# Design review: a minibinder against a GAF domain-containing protein

The target is a GAF domain-containing protein from Acidimicrobiia.

Target sequence: MPADRQTDPDAPLTDPSGPDLAGLSASIDRLTDHAHDWSTQRLLDEGLDLVRDACWADAAALFRVGARRAAAVHARPSVRSRRTRPGGVCAPVPDAVDTGWFPWGLAPLAADRFVLIDDARALPADPDGARTLGELGVRSCLHLPLRQRGRTVGALQVFWSEPRLAWDDDRGRLLRTLGRFLLTCDGRVRT

Starting binder, the first reference: MIELPDGQIVDLEELIENEEKAVIYDNKTNEPVQIFIPVTLLDGSIVHVIVNIVDGVKTVRFRR

Predicted starting complex, target first:
Amino acid sequence: MPADRQTDPDAPLTDPSGPDLAGLSASIDRLTDHAHDWSTQRLLDEGLDLVRDACWADAAALFRVGARRAAAVHARPSVRSRRTRPGGVCAPVPDAVDTGWFPWGLAPLAADRFVLIDDARALPADPDGARTLGELGVRSCLHLPLRQRGRTVGALQVFWSEPRLAWDDDRGRLLRTLGRFLLTCDGRVRT
Amino acid sequence: MIELPDGQIVDLEELIENEEKAVIYDNKTNEPVQIFIPVTLLDGSIVHVIVNIVDGVKTVRFRR
Repeated sequence: MPADRQTDPDAPLTDPSGPDLAGLSASIDRLTDHAHDWSTQRLLDEGLDLVRDACWADAAALFRVGARRAAAVHARPSVRSRRTRPGGVCAPVPDAVDTGWFPWGLAPLAADRFVLIDDARALPADPDGARTLGELGVRSCLHLPLRQRGRTVGALQVFWSEPRLAWDDDRGRLLRTLGRFLLTCDGRVRT
Repeated sequence: MIELPDGQIVDLEELIENEEKAVIYDNKTNEPVQIFIPVTLLDGSIVHVIVNIVDGVKTVRFRR
């Protein structure tokens, strides 16, 4: 176990699993029940807030992903996380970036791989990626591919201002389901 | 055991277990397929130990 790890009700959430899976699943069901009576913007707001909060994260973002480019769809930084976790501020996610925002590029996502950076100092010798994450206040992050019909069409990103010690793949499956729903909601507006 | 570019011998599994790293996972199996570990060499420079995992077999290369 890490030497500084301690059970303390006020301790930083350096290793949260998030809420239980049944709770997350119920929250996703409630959100999808509003697919026809909430605006797309509200669904994106509430959905990304749910992703962020289910991960005890400082920000969550949704992207559309092509072979060489990604475009931001929506992003939700946490003001609440900043108030409850000092120093844990992530800057607003920019509308469209492909440099530094994806340190390994888009190829892992296209290959249905997810990327977990447990500390930004472990980034490879691509200084633009490490500098970009540092400028946003990101210490750890997660990239989850979102697939439709056998190919990656989007990604969820989750950002923490503290190093991440563990990840639960069952949560990842639920978050991908939510992310695909949000992409579908965004697609309705684009038509 | 692996040999770093400066001649140091390190235990790869301890390196993976104990060091800060970035990991790429196969989303269907939830198993790691590539790991990046920064390691400080004797001269103070940083090398990344890059571990590729194919069918459970780990191969190692280095990048500065």

Nothing here was tested in an assay: the structures and every effect on binding are a model's predictions.

## Design 1: N27P

Asn27 sat in a binder loop, where it paired backbone to backbone with the target's Asp112, hydrogen-bonded to Asp112 and Arg176, and lay against Phe114. The change put proline there. Against the reference, N27P was predicted to lose on binding, so the reference stayed. The model gave no trustworthy placement for Pro27. Proline's side chain cannot hydrogen-bond, so the polar links to Asp112 and Arg176 were probably lost.

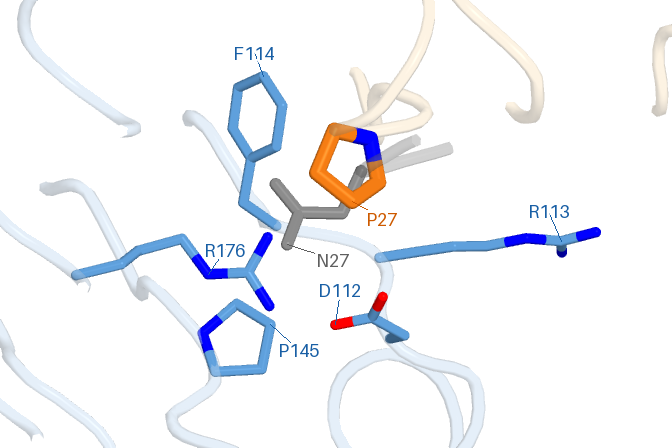
N27P in the binder, with the old side chain in gray, the new one in orange and target residues Asp112, Arg113, Phe114, Pro145 and Arg176 in blue. Throughout, dashed lines are the polar contacts of just the one model drawn; the discussion ignores those that don't recur across predictions.

## Design 2: V23D

Val23, in the binder's third strand, met the target through a backbone-to-backbone hydrogen bond with Leu116. The change swapped its nonpolar side chain for an acidic one. Checked in silico, V23D looked like a binder downgrade, and the reference was kept. Asp23 could not be placed with confidence. The old contact was all backbone, so it doesn't explain the loss; a charge may simply suit this strand poorly.

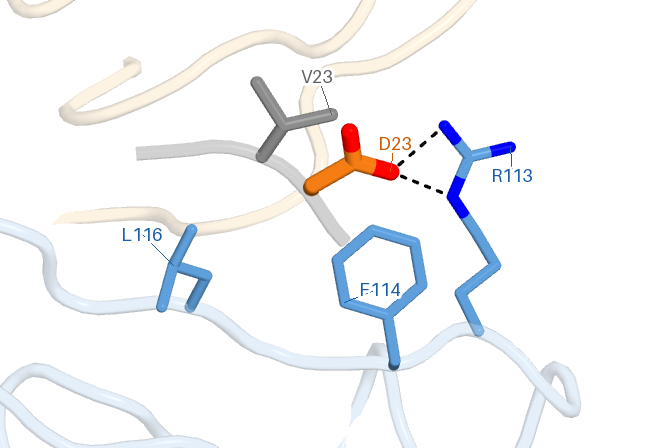
V23D in the binder, near target residues Arg113, Phe114 and Leu116.

## Design 3: V23L and N30E

This design lengthened Val23, the backbone partner of the target's Leu116, to leucine. It also turned Asn30, a loop residue resting on the target's Phe114 and Asp169, into glutamate. With both changes made, the binder was predicted to grip the target more loosely than the reference did, and neither was carried forward. Neither new side chain had a reliable position. Glu30 may have been repelled by Asp169, though the pair leaves the blame unassigned.

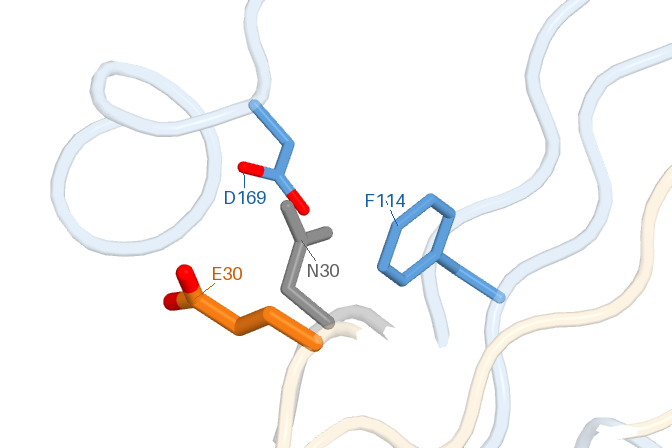
N30E in the binder, near target residues Phe114 and Asp169.

## Design 4: I24P

Ile24, in the third strand, filled a largely nonpolar patch of the target made by Trp104, Pro108, Arg113 and Val115. The change replaced it with proline. The predicted binding verdict was worsened, and Ile24 stayed in the reference. The model was unsure where Pro24 would sit. Proline is smaller than isoleucine and generally fits poorly within a strand, which may account for the result.

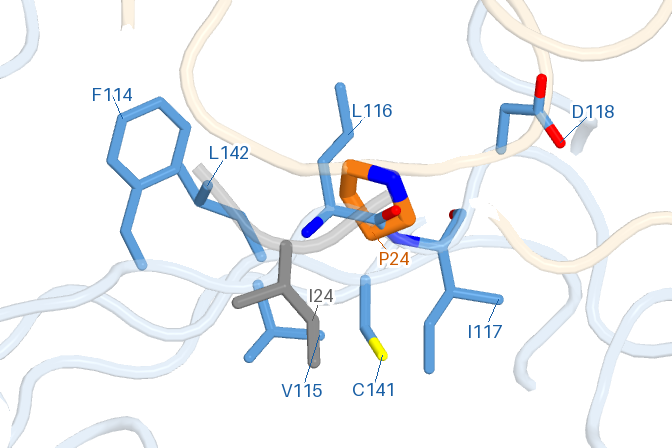
I24P in the binder, laid onto the earlier design's pose, with target residues Phe114, Val115, Leu116, Ile117, Asp118, Cys141 and Leu142.

## Design 5: A22N and H48S

Ala22, in the third strand, lay against the target's Trp104 and Ile117. His48, in the fifth, touched Leu123 and Pro124, and its side chain hydrogen-bonded to the backbone of Leu123. The changes made them asparagine and serine. Following both, the binder was predicted to bind the target more weakly, and the reference was unchanged. No dependable contacts emerged for either newcomer. Asparagine brings polarity to a nonpolar spot and serine is much smaller than histidine; either could have contributed.

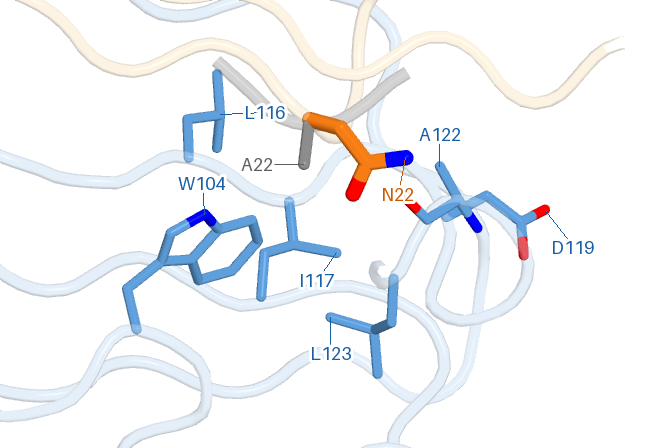
A22N in the binder, laid onto the earlier design's pose, with target residues Trp104, Leu116, Ile117, Asp119, Ala122 and Leu123.

## Design 6: I24M

Position 24 came up again, this time with methionine replacing the isoleucine that lay against the target's Trp104, Pro108, Arg113 and Val115. With I24M, the binder was predicted to hold the target less firmly, so Ile24 remained. Met24's placement was too uncertain to read. Methionine is also nonpolar, so greasiness alone does not seem to be enough here; its longer, more flexible chain may fit less well.

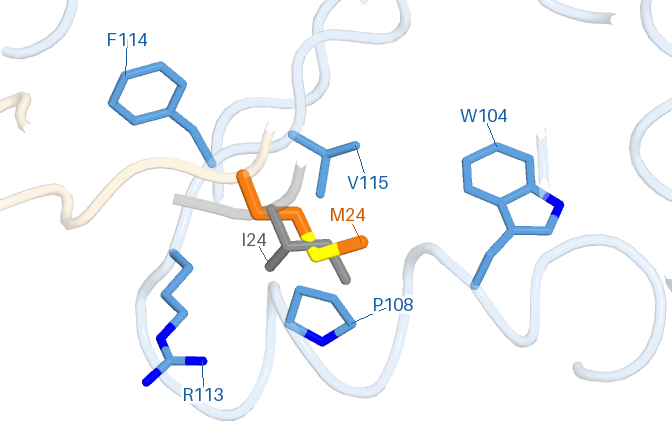
I24M in the binder, near target residues Trp104, Pro108, Arg113, Phe114 and Val115.

## Design 7: F36Y and R63K

Phe36, in the fourth strand, touched the target's Trp104 and Pro124, while Arg63, in the sixth, touched Pro124. The changes added a hydroxyl to the first and exchanged one basic side chain for another at the second. Against the reference, the pair was predicted to tie on binding, and neither change was adopted. Tyr36 kept no lasting target contact, and Lys63 only grazed Asp126. Why losing those contacts cost so little is not clear from the model.

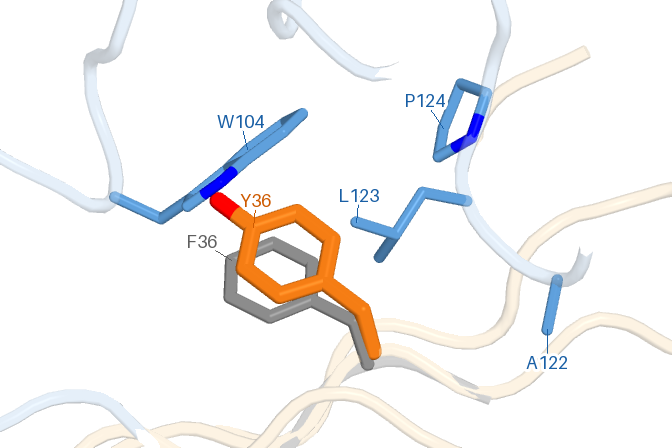
F36Y in the binder, near target residues Trp104, Ala122, Leu123 and Pro124.

## Design 8: A22L and Y25M

Here Ala22, set against the target's Trp104 and Ile117, became leucine. Tyr25, which paired through its backbone with Phe114 and lay against Phe114 and Leu116, became methionine. Checked in silico, the pair looked like a binder downgrade, leaving the reference in place. Both new side chains were modelled without confidence. Leucine may be too bulky for alanine's place, and methionine lacks tyrosine's aromatic ring, but the two effects cannot be separated.

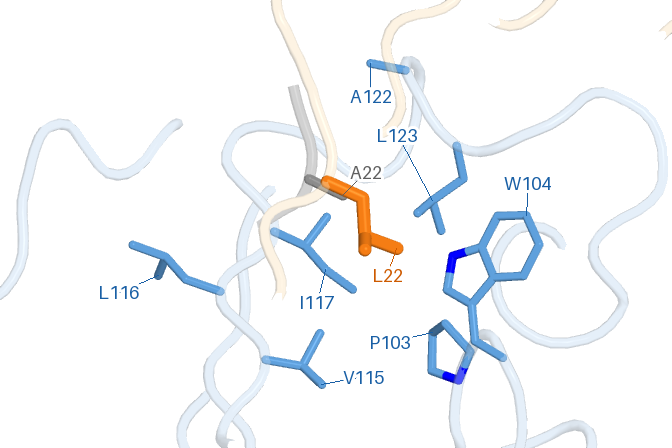
A22L in the binder, near target residues Pro103, Trp104, Val115, Leu116, Ile117, Ala122 and Leu123.

## Design 9: I24F and V33Q

Ile24, in its patch of Trp104, Pro108, Arg113 and Val115, was changed to phenylalanine. Val33, a fourth-strand residue touching the target's Arg113, was changed to glutamine. Once both were made, the binder was expected to grip the target more loosely than the reference did, and both were dropped. The model settled on no clear position for either. Phenylalanine's larger ring may not fit where isoleucine did, though V33Q may share the blame.

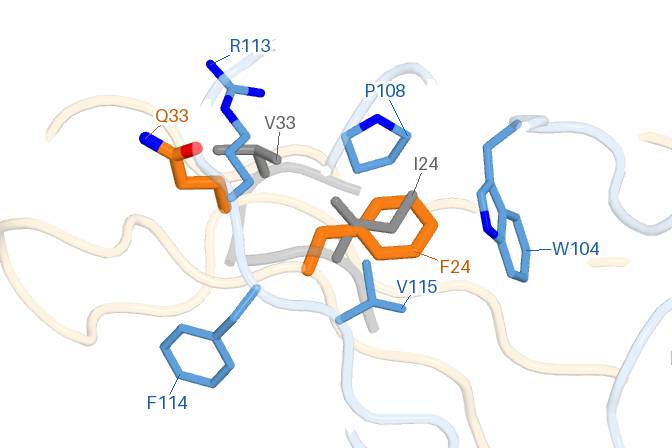
I24F and V33Q in the binder, near target residues Trp104, Pro108, Arg113, Phe114 and Val115.

## Design 10: V23L and Y25I

This design paired V23L, at the backbone partner of the target's Leu116, with Y25I, at the strand residue that bonded to Phe114 and covered Phe114 and Leu116. The predicted binding verdict was worsened, and the reference stood. Again, neither replacement was confidently placed. Isoleucine is nonpolar but not aromatic, so losing the ring beside Phe114 may have hurt; leucine's share is unknown.

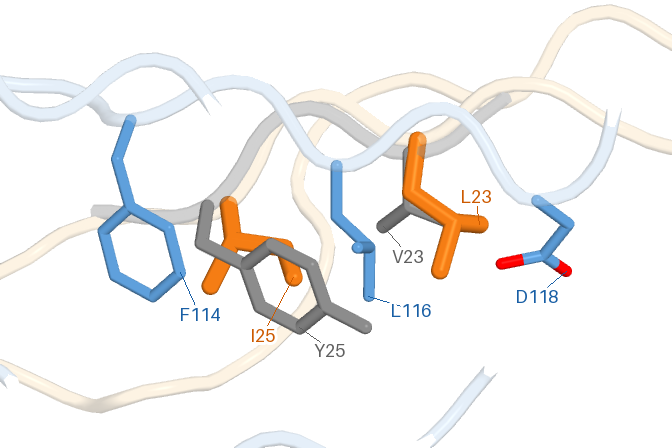
Y25I and V23L in the binder, near target residues Phe114, Leu116 and Asp118.

## Design 11: E20Y and I24L

Glu20, in a binder loop, sat close to the target's Asp119, acid beside acid. It became tyrosine, while Ile24 became leucine. Following the two changes, this binder was predicted to bind the target far more strongly, and it became the new reference, carrying Tyr20 and Leu24. Tyr20 now lay against Asp118, Asp119, Pro163 and Leu165; Leu24 kept Trp104, Pro108 and Val115 but not Arg113. Relief of the charge clash probably helped, although the pair was not split here.

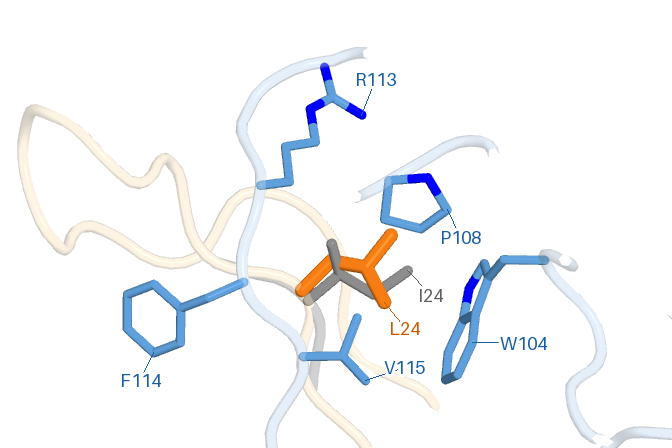
I24L in the binder, near target residues Trp104, Pro108, Arg113, Phe114 and Val115.

## Design 12: K21Y

Lys21, in the third strand, formed a salt bridge with the target's Asp118 and hydrogen-bonded to it through its backbone. The change was to tyrosine. With K21Y, the binder was predicted to hold the target just as firmly, so Lys21 stayed. Tyr21 kept a backbone bond to Asp118 and gained Ala122, Leu123 and Pro124. The lost salt bridge, along with contacts lost by Tyr20 and Phe36, may have offset that gain.

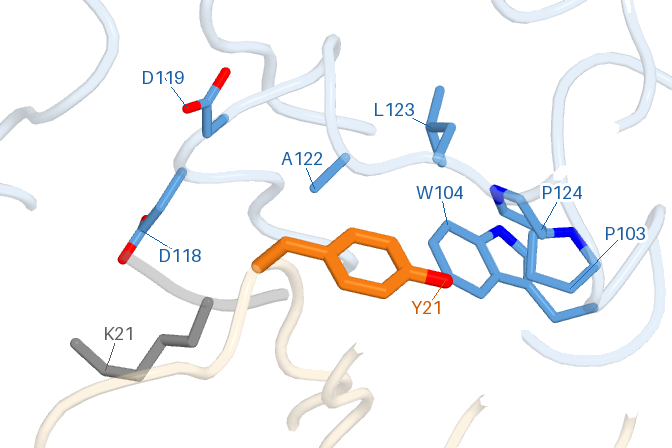
K21Y in the binder, near target residues Pro103, Trp104, Asp118, Asp119, Ala122, Leu123 and Pro124.

## Design 13: E14D and K21Y

K21Y was tried again, now with E14D, a change in the binder's first helix at a residue with no lasting target contact. Against the reference, the pair was predicted to win on binding, and both changes were carried forward. Tyr21 touched Trp104, Ala122 and Leu123 and paired through its backbone with Asp118 and Asp119; Tyr20 gained a hydrogen bond to Asp118. Asp14 still touched nothing steadily. K21Y alone had only tied, and the contacts don't show what E14D added.

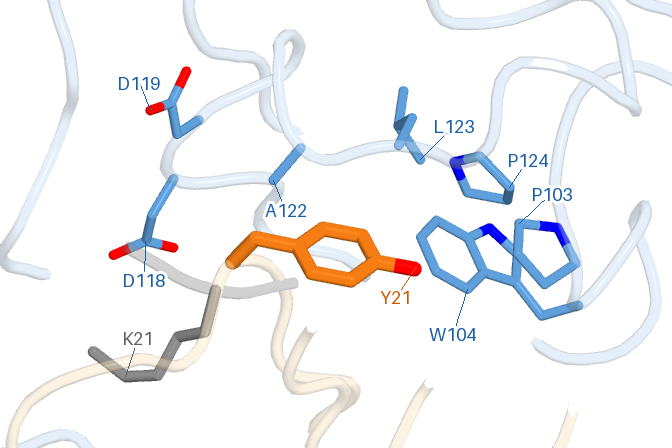
K21Y in the binder, near target residues Pro103, Trp104, Asp118, Asp119, Ala122, Leu123 and Pro124.

## Design 14: L24I

Leu24, touching the target's Trp104, Pro108 and Val115, was returned to isoleucine. Checked in silico, L24I looked like a binder upgrade, and it joined the reference. Ile24 kept those contacts and regained Arg113, while Asn27 lost its contact with Phe114. The two side chains are equally large and nonpolar, so shape probably decided it. This also suggests that the large gain in design 11 came from Tyr20 rather than Leu24.

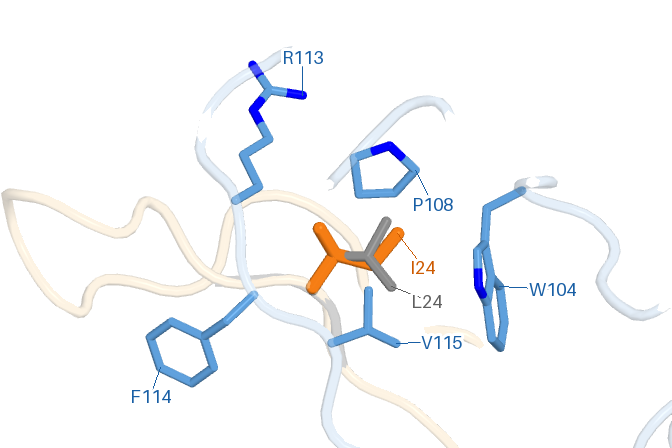
L24I in the binder, near target residues Trp104, Pro108, Arg113, Phe114 and Val115.

## Design 15: K28E and R63Y

Lys28, a loop residue, only brushed the target's Asp112. Arg63 lay against Pro103, and its side chain hydrogen-bonded to that residue's backbone. They became glutamate and tyrosine. Once both were made, the binder was predicted to grip the target about as tightly as the reference did, so neither was kept. Tyr63 touched Pro103 and Pro124, but Glu28 put a like charge near Asp112, which may have cancelled any benefit.

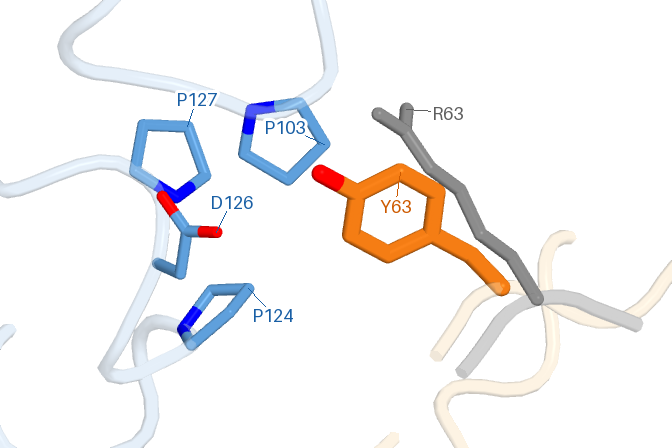
R63Y in the binder, near target residues Pro103, Pro124, Asp126 and Pro127.

## The best design

Design 14 finished as the overall best, predicted to bind far more strongly than the starting binder. It differs from the start by E14D, E20Y and K21Y, with Ile24 back in place.

Final binder: MIELPDGQIVDLEDLIENEYYAVIYDNKTNEPVQIFIPVTLLDGSIVHVIVNIVDGVKTVRFRR

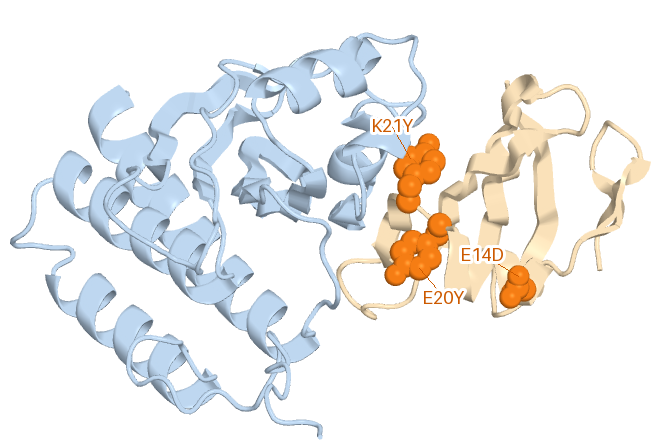
The whole final complex, with the target in pale blue, the binder in pale orange and the side chains that differ from the start as orange spheres.

## What this target wants from a binder

The predictions favor a binder whose third strand, residues 21 to 25, pairs with the target's edge from Phe114 to Asp119. Position 24 needs isoleucine: proline and methionine each lost alone, phenylalanine lost in company, and leucine was outdone. Position 22 seems to want a small, nonpolar residue, 23 valine and 25 tyrosine, although most evidence there comes from paired changes. In the loop that follows, Asn27 is worth keeping for its polar links to Asp112 and Arg176.

Beside Asp118 and Asp119, tyrosine at 20 looks much better than glutamate. Tyrosine at 21 is also favored, but its gain appeared only alongside E14D. Positions 36 and 63 look more tolerant. The main things to avoid are proline at 24 or 27, and probably acidic side chains facing the target's aspartates.